Mutating an antibody against a Streptomyces zinc-ribbon protein

The target is a zinc-ribbon domain-containing protein from an unclassified Streptomyces, possibly a single domain of it: MTRRTRFLVNEHPVIAAQWHPELNTELNLTLIGPGSHKSAFWQCDEGHVWQAQIHSLVAGTGCPQCAGYVPRGRAMRSQQPSMRDGCR

The starting antibody Fv, with its heavy chain (HC) and light chain (LC) each numbered sequentially, is: VH: QVQLVQSGAEVKKPGSSVKVSCKASGGLFSSAKYSWVRQAPGQGLEWMGGIYIFPRKTNYAQKFQGRVTITADESTSTAYMELSSLRSEDTAVYYCARTKGKRAAFAFWGQGTLVTVSS VL: DIVMTQSPDSLAVSLGERATINCKSSQSVLYFLDNKNLLAWYQQKPGQPPKLLIYWASTRASGVPDRFSGSGSGTDFTLTISSLQAEDVAVYYCQQSYSLTPTFGQGTKVEIK

All structures and changes in binding described here are computed predictions, not measurements.

What does HC p.Ser31Asn do to the starting design, our first parent? The serine, in CDR-H1, rests against target His48. The mutation is predicted to be harmless, with no clear benefit, and is not kept. Asparagine retains that contact and hydrogen-bonds to target Gln65 and the backbone of Val49, but HC Tyr52 loses its hydrogen bond to target Glu22. The gains and the loss may cancel.

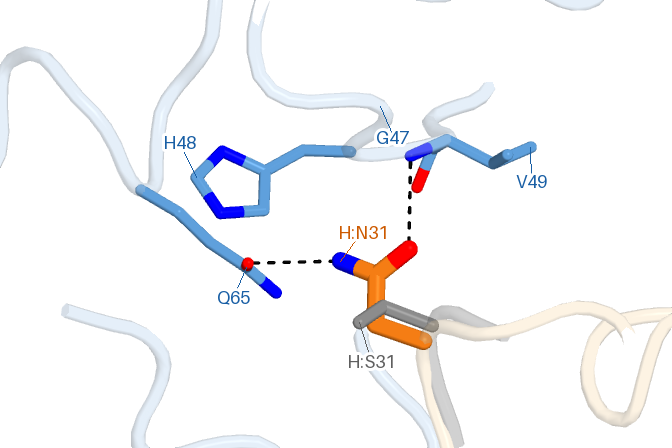
HC p.Ser31Asn near target His48, Val49 and Gln65, with the old side chain in gray, the new one in orange and target residues in blue. Throughout, dashed lines are the polar contacts of just the one model drawn; only those that persist from model to model count as bonds in the text.

How does HC p.Tyr52Ala + HC p.Arg56Phe + LC p.Leu100Asn compare? HC Tyr52, in CDR-H2, hydrogen-bonds to target His20 and Glu22 and lies against Leu23 and Val49. HC Arg56 has no stable contact, and LC Leu100 touches target Glu22. Predicted affinity decreases sharply, and the parent stays. The model cannot place this variant reliably. Stripping the ring from HC position 52 is a plausible cause, though the step does not isolate it.

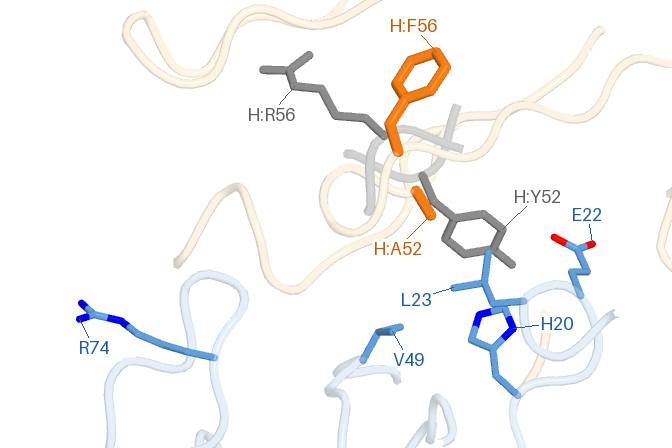
HC p.Tyr52Ala + HC p.Arg56Phe with target His20, Glu22, Leu23 and Val49.

What happens with HC p.Ser31Asn + HC p.Phe54Ile + HC p.Lys102Asn? HC Ser31 meets target His48, and HC Phe54 covers target Phe41, Trp50, Gln51 and Ala75. HC Lys102, in CDR-H3, runs along target Gln43, Cys44 and Asp45 and hydrogen-bonds to the backbones of Ala17 and Asp45. The variant is much less likely to bind, by the model, and is dropped. No dependable structure emerges. Since HC p.Ser31Asn was tolerated alone, suspicion falls on the other two mutations.

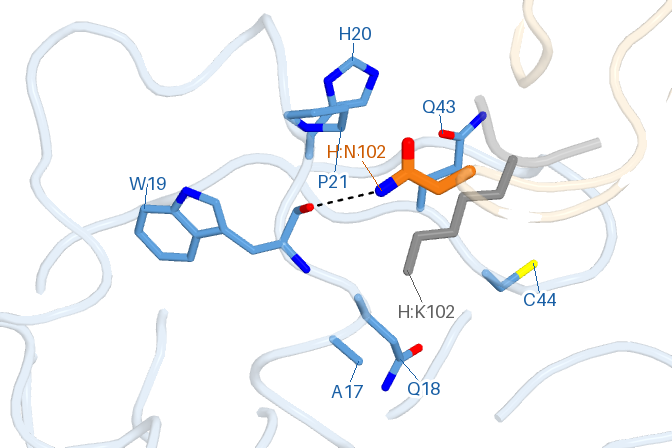
HC p.Lys102Asn with target Ala17, Pro21, Gln43 and Cys44.

What about HC p.Phe54Leu + HC p.Lys57His + HC p.Lys102Tyr? HC Phe54 sits on the target strands bearing Phe41 and Trp50, HC Lys57 leans on target Leu23, and HC Lys102 reaches target Ala17 and Gln43 to Asp45. The result is expected to be a weaker binder, so the parent stands. Its placement is uncertain, and with several contacting side chains changed together, none can be singled out.

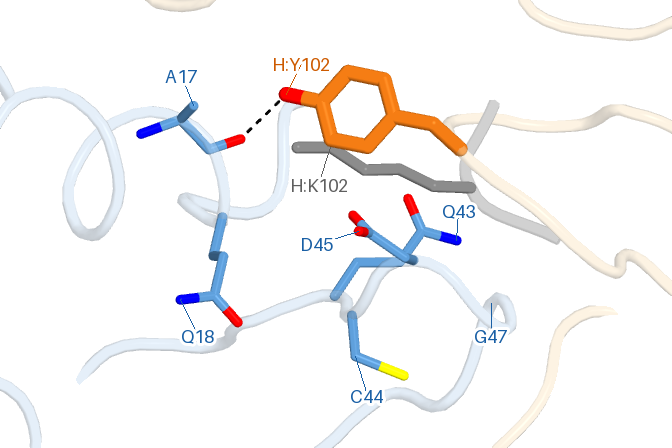
HC p.Lys102Tyr with target Ala17, Gln43, Cys44 and Asp45.

How does HC p.Phe54Trp fare alone? The phenylalanine contacts target Phe41, Trp50, Gln51 and Ala75. Predicted affinity is about unchanged, and the mutation is left behind. Tryptophan keeps target Phe41 and Ala75 but trades Trp50 and Gln51 for Val49. HC Tyr52 loses its hydrogen bond to target Glu22 and its contact with Leu23, and HC Lys102 leaves target Cys44. The patch seems to accept a larger aromatic ring without rewarding it.

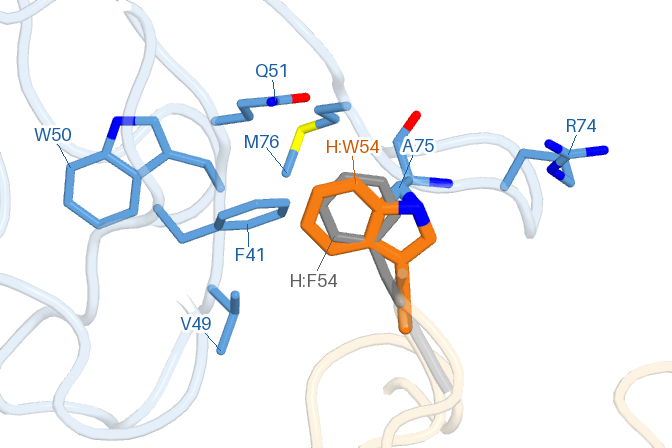
HC p.Phe54Trp with target Phe41, Val49, Trp50, Gln51 and Ala75.

What follows from HC p.Tyr52Arg + HC p.Phe54Trp + HC p.Pro55Asp? In this stretch of CDR-H2, the tyrosine binds target His20 and Glu22, the phenylalanine covers target Phe41 and Trp50, and the proline touches target Leu23 and Phe41. The set is predicted to be very harmful and is discarded. The complex is too uncertain to read. Tryptophan was tolerated alone, so the likelier problem is placing charged groups beside greasy target side chains.

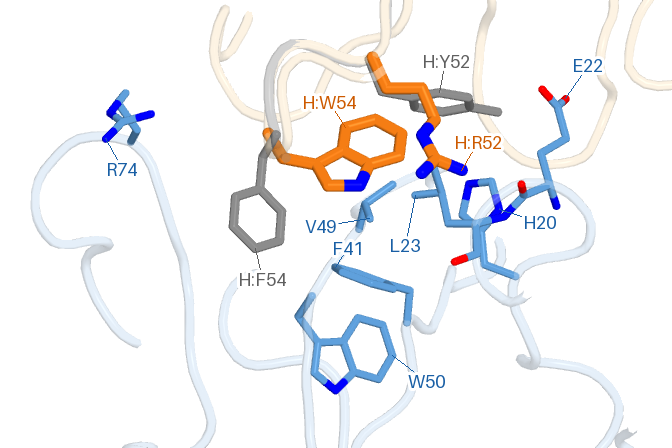
HC p.Tyr52Arg + HC p.Phe54Trp, laid onto the parent's pose, with target His20, Glu22, Leu23 and Phe41.

What is the effect of HC p.Asn59Gly + HC p.Lys102Asn + LC p.Leu33Phe? HC Asn59 only grazes target Glu22, HC Lys102 bonds to the backbones of target Ala17 and Asp45, and LC Leu33, in CDR-L1, meets target Leu29 on a helix. Predicted affinity decreases, and the parent is retained. There is no trustworthy pose to inspect. Asparagine may be too short to stand in for the lysine, but the other mutations could also contribute.

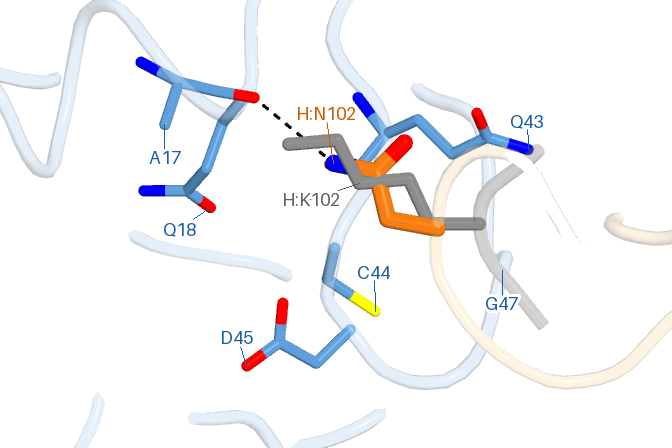
HC p.Lys102Asn with target Ala17, Gln43, Cys44 and Asp45.

Does HC p.Ser31Pro + HC p.Arg56Lys + HC p.Arg103Tyr change anything? HC Ser31 touches target His48, HC Arg56 has no lasting partner, and HC Arg103 lies on target Pro21. The variant is about as likely to bind, by the model, and does not replace the parent. The antibody shifts, with the proline still on target His48 and neither the lysine nor the tyrosine making a steady contact. The arginine's contact with target Pro21 appears dispensable.

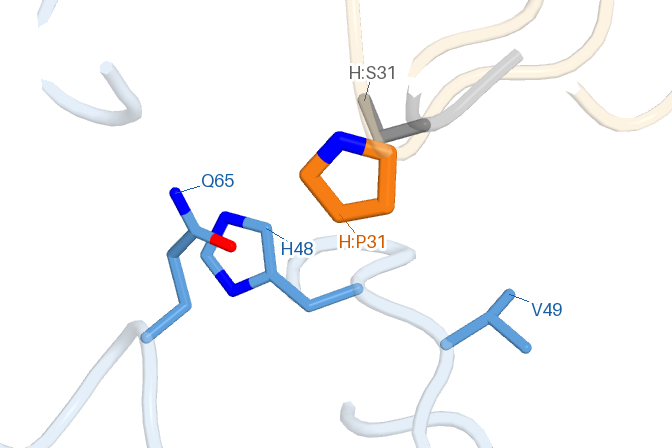
HC p.Ser31Pro with target His48, Val49 and Gln65.

Where does HC p.Pro55Gly + HC p.Lys102Ile + HC p.Arg103Ile lead? HC Pro55 sits against target Leu23 and Phe41, HC Lys102 spans target Ala17 and Gln43 to Asp45, and HC Arg103 meets target Pro21. This is expected to be a far weaker binder and is set aside. The model settles on no clear arrangement. Glycine may loosen CDR-H2, and isoleucine cannot make lysine's side-chain hydrogen bond, but these effects cannot be separated.

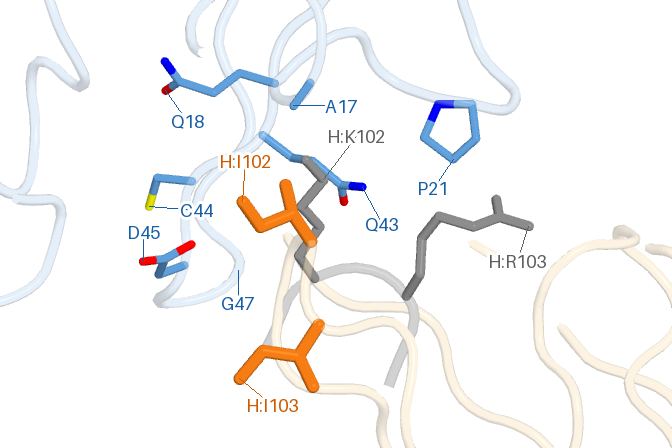
HC p.Lys102Ile + HC p.Arg103Ile with target Ala17, Pro21, Gln43 and Asp45.

What does HC p.Ser30Pro bring? This CDR-H1 serine has no consistent contact with the target. The mutation is predicted to be neutral, and the parent remains. Proline picks up target Gln79, while HC Tyr52 gives up its hydrogen bond to target Glu22 and its contact with Leu23. A gain at the edge may be offset nearer the center.

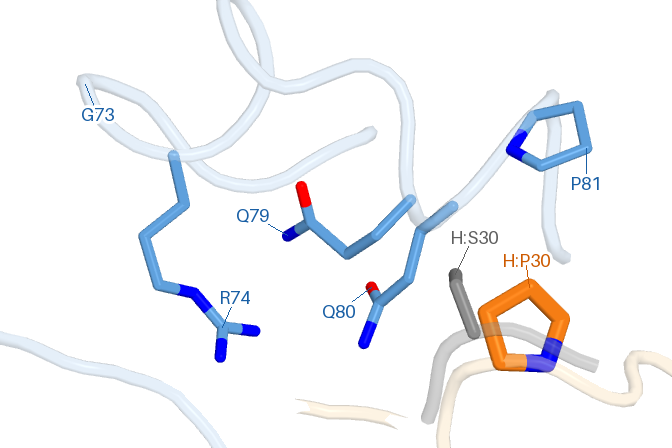
HC p.Ser30Pro with target Arg74, Gln79 and Pro81.

And HC p.Phe54Ile by itself? The original ring lies over target Phe41, Trp50, Gln51 and Ala75. Predicted affinity decreases, so phenylalanine stays. The variant cannot be positioned with confidence. Given that tryptophan was tolerated, the patch probably needs a broad, flat aromatic face, which a branched aliphatic side chain lacks.

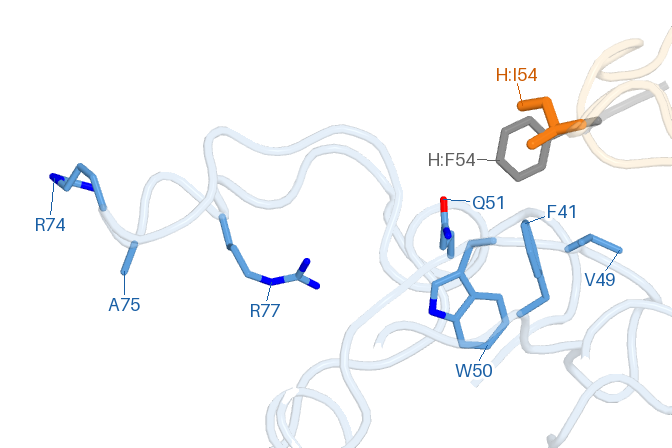
HC p.Phe54Ile with target Phe41, Trp50, Gln51 and Ala75.

What comes of HC p.Leu28Pro? The leucine, in CDR-H1, rests on target Gln65. The variant is expected to bind about as well as the parent and is not adopted. Proline merely brushes target His48 and Gln65, while LC Phe32 gains a contact with target Thr30. The leucine's contact seems to matter little.

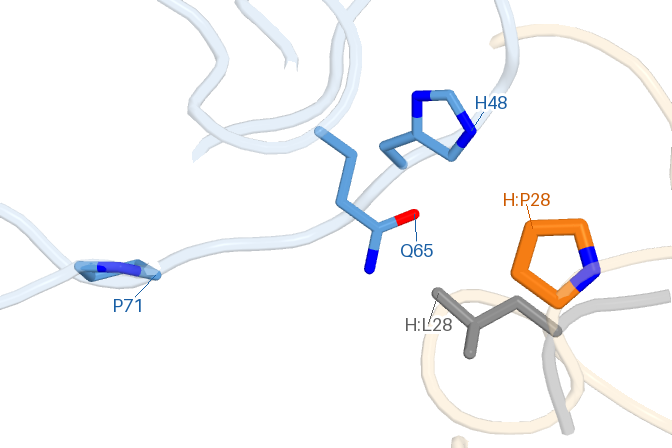
HC p.Leu28Pro with target His48, Gln65 and Pro71.

How does the model treat HC p.Ser30Ala + HC p.Gly101Ser + LC p.Tyr31Leu? HC Ser30 has no steady partner, HC Gly101 skims target Gln43 and Asp45 to Gly47, and LC Tyr31 lightly touches target Pro21. The combination is predicted to be harmful and is dropped. No reliable pose results, and such faint contacts do not explain the loss. A change in loop shape is one possibility.

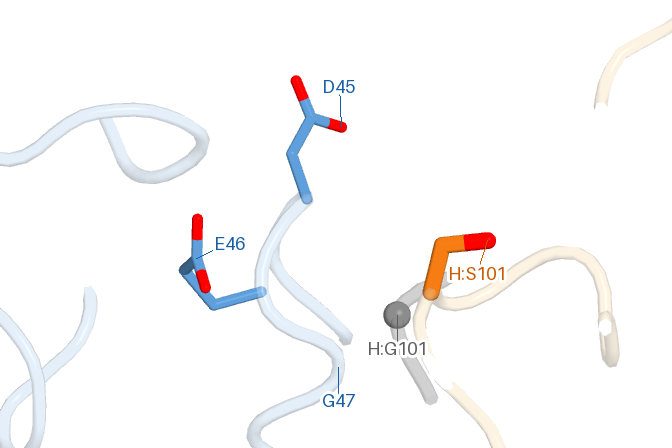
HC p.Gly101Ser with target Asp45, Glu46 and Gly47.

What does HC p.Tyr52His do? The tyrosine hydrogen-bonds to target His20 and Glu22 and also contacts Leu23 and Val49. Predicted affinity increases, and this variant becomes the parent. Histidine keeps the hydrogen bond to target Glu22 and the contact with Leu23 but releases His20 and Val49. As the antibody shifts, LC Phe32 gains target Thr30, HC Phe54 loses target Gln51, and HC Arg103 loses target Pro21. The smaller polar ring may allow a better overall fit, since the gain does not come from added contacts at this position.

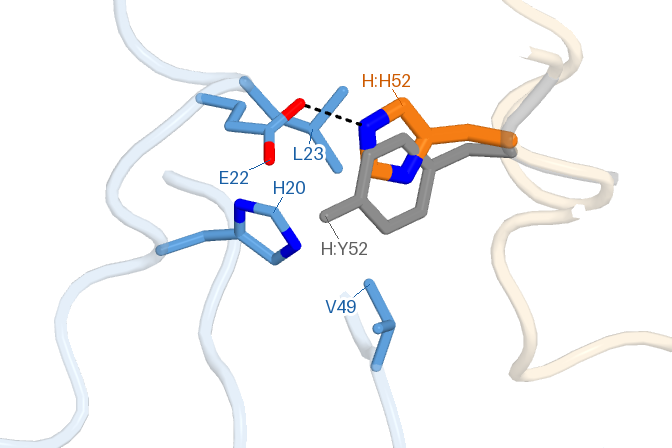
HC p.Tyr52His with target His20, Glu22, Leu23 and Val49.

On this parent, how does HC p.Ser31Asn + HC p.Lys102Val + HC p.Ala104Lys perform? HC Ser31 touches target His48, HC Lys102 bonds to the backbone of target Ala17 and lies along Gln43 to Asp45, and HC Ala104 has no stable contact. The variant is less likely to bind, by the model, and is not kept. The pose moves, with the asparagine still on target His48. Valine lands on target His20 to Glu22, and its backbone bonds to target Gln43. HC Lys104 and HC Arg103 bond to the backbones of target Asp45 and Ala17, respectively. This rearranged CDR-H3 may fit less well despite its new bonds.

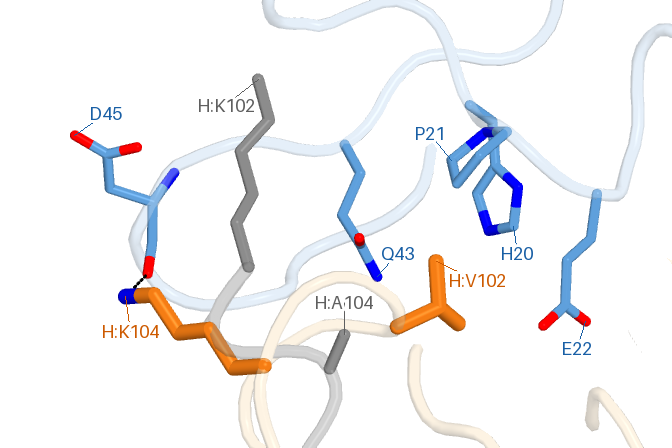
HC p.Lys102Val + HC p.Ala104Lys, with the parent laid onto the new pose, near target Pro21, Glu22, Gln43 and Asp45.

What happens with LC p.Leu33Trp? In the current parent, the leucine nestles against target Ala16 and Leu29, both in helices. The mutation is predicted to be harmful, and leucine is retained. Tryptophan reaches target Val9, Leu29 and Thr30, but LC Phe32 loses target Thr30 and HC Phe54 loses target Val49 and Trp50. The bulky ring probably nudges the antibody away from its aromatic patch.

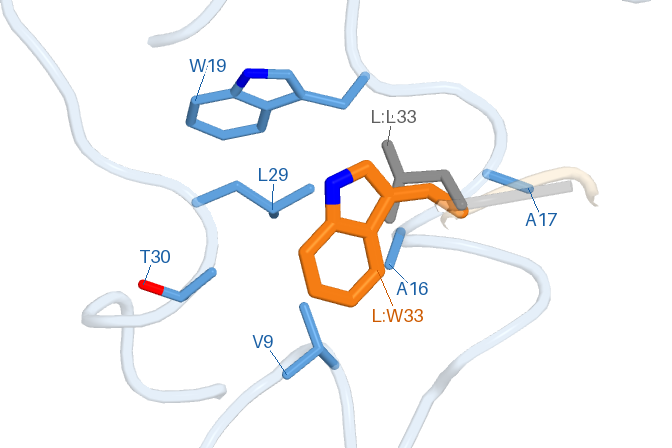
LC p.Leu33Trp with target Val9, Ala16, Leu29 and Thr30.

What about HC p.Lys102Leu alone? The lysine stretches along target Gln43 to Asp45 and hydrogen-bonds to the backbone of Ala17. Predicted affinity falls steeply, and the parent is unchanged. Leucine makes no steady contact. HC Arg103 takes over the bond to target Ala17 and LC Leu33 gains target Val9, evidently without making up the loss. The lysine seems to anchor CDR-H3 in this parent.

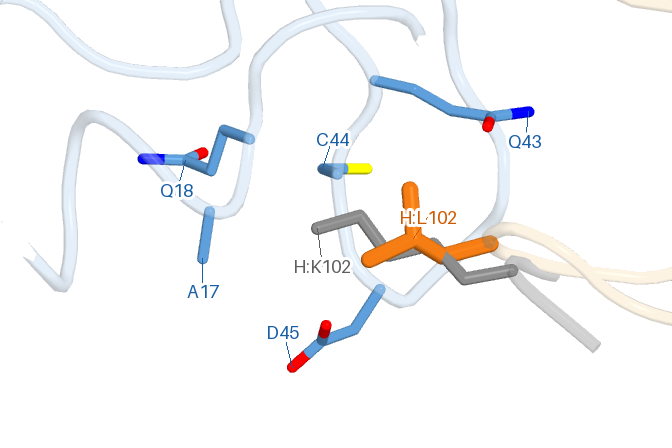
HC p.Lys102Leu with target Ala17, Gln43, Cys44 and Asp45.

How does HC p.Phe29Asp + HC p.Lys102Val + HC p.Ala104Lys turn out? HC Phe29 and HC Ala104 have no regular target partners, while HC Lys102 holds target Ala17 and Gln43 to Asp45. The variant is expected to be a stronger binder and becomes the parent. The aspartate makes no steady contact, and valine only grazes target Gln43 and Cys44. HC Lys104 lies against target Pro21 and forms a salt bridge with Glu22. HC Ser31 now touches target Val49 and bonds to its backbone, and HC Lys100 meets target Gly47. The salt bridge may supply a replacement anchor. Yet the same CDR-H3 pair lowered predicted affinity alongside HC p.Ser31Asn, so CDR-H1 appears to matter and no single mutation earns the credit.

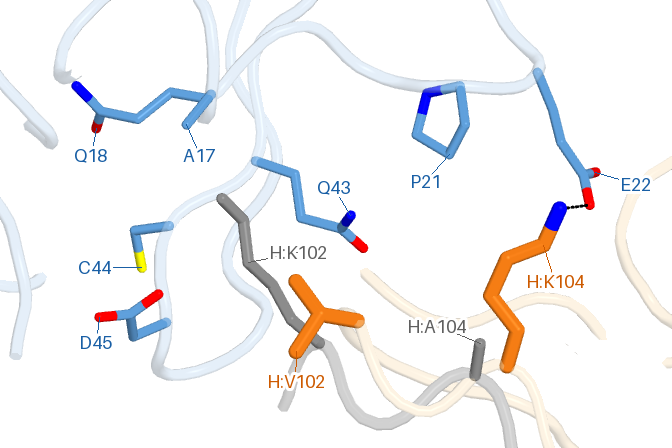
HC p.Lys102Val + HC p.Ala104Lys with target Pro21, Glu22, Gln43 and Cys44.

The best design overall carries HC p.Phe29Asp + HC p.Tyr52His + HC p.Lys102Val + HC p.Ala104Lys. Its interface is modelled with confidence, and it is expected to be a far stronger binder than the starting antibody. Its sequence is: VH: QVQLVQSGAEVKKPGSSVKVSCKASGGLDSSAKYSWVRQAPGQGLEWMGGIHIFPRKTNYAQKFQGRVTITADESTSTAYMELSSLRSEDTAVYYCARTKGVRKAFAFWGQGTLVTVSS VL: DIVMTQSPDSLAVSLGERATINCKSSQSVLYFLDNKNLLAWYQQKPGQPPKLLIYWASTRASGVPDRFSGSGSGTDFTLTISSLQAEDVAVYYCQQSYSLTPTFGQGTKVEIK

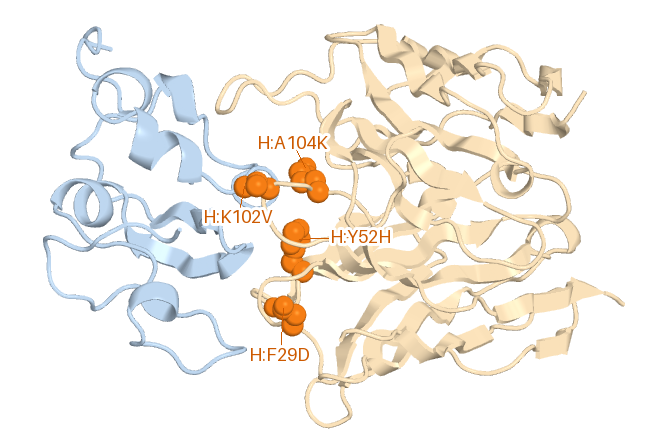
The final complex, with the target in pale blue, the antibody in pale orange and the side chains that differ from the start as orange spheres.

So what does this target want? The predictions favor surrounding target Glu22, on its loop, with positive and hydrogen-bonding partners: salt bridges from HC Lys33 and HC Lys104, and a hydrogen bond from the compact ring of HC His52, with LC Leu100 alongside. They favor an aromatic at HC position 54, over target Phe41 and Val49 to Gln51. Next to it, the best design keeps HC Pro55 on target Leu23 and Phe41, HC Lys57 bonded to target Thr25, and HC Ser31 bonded to the backbone of target Val49. On the helical side, leucine suits LC position 33, against target Ala16, Ala17 and Leu29.

The predictions argue against isoleucine at HC position 54, tryptophan at LC position 33 and, less certainly, alanine or arginine at HC position 52 and glycine or aspartate at HC position 55. They also disfavor removing HC Lys102 without compensation: its loss pays off only when valine arrives together with HC Lys104 and HC Asp29.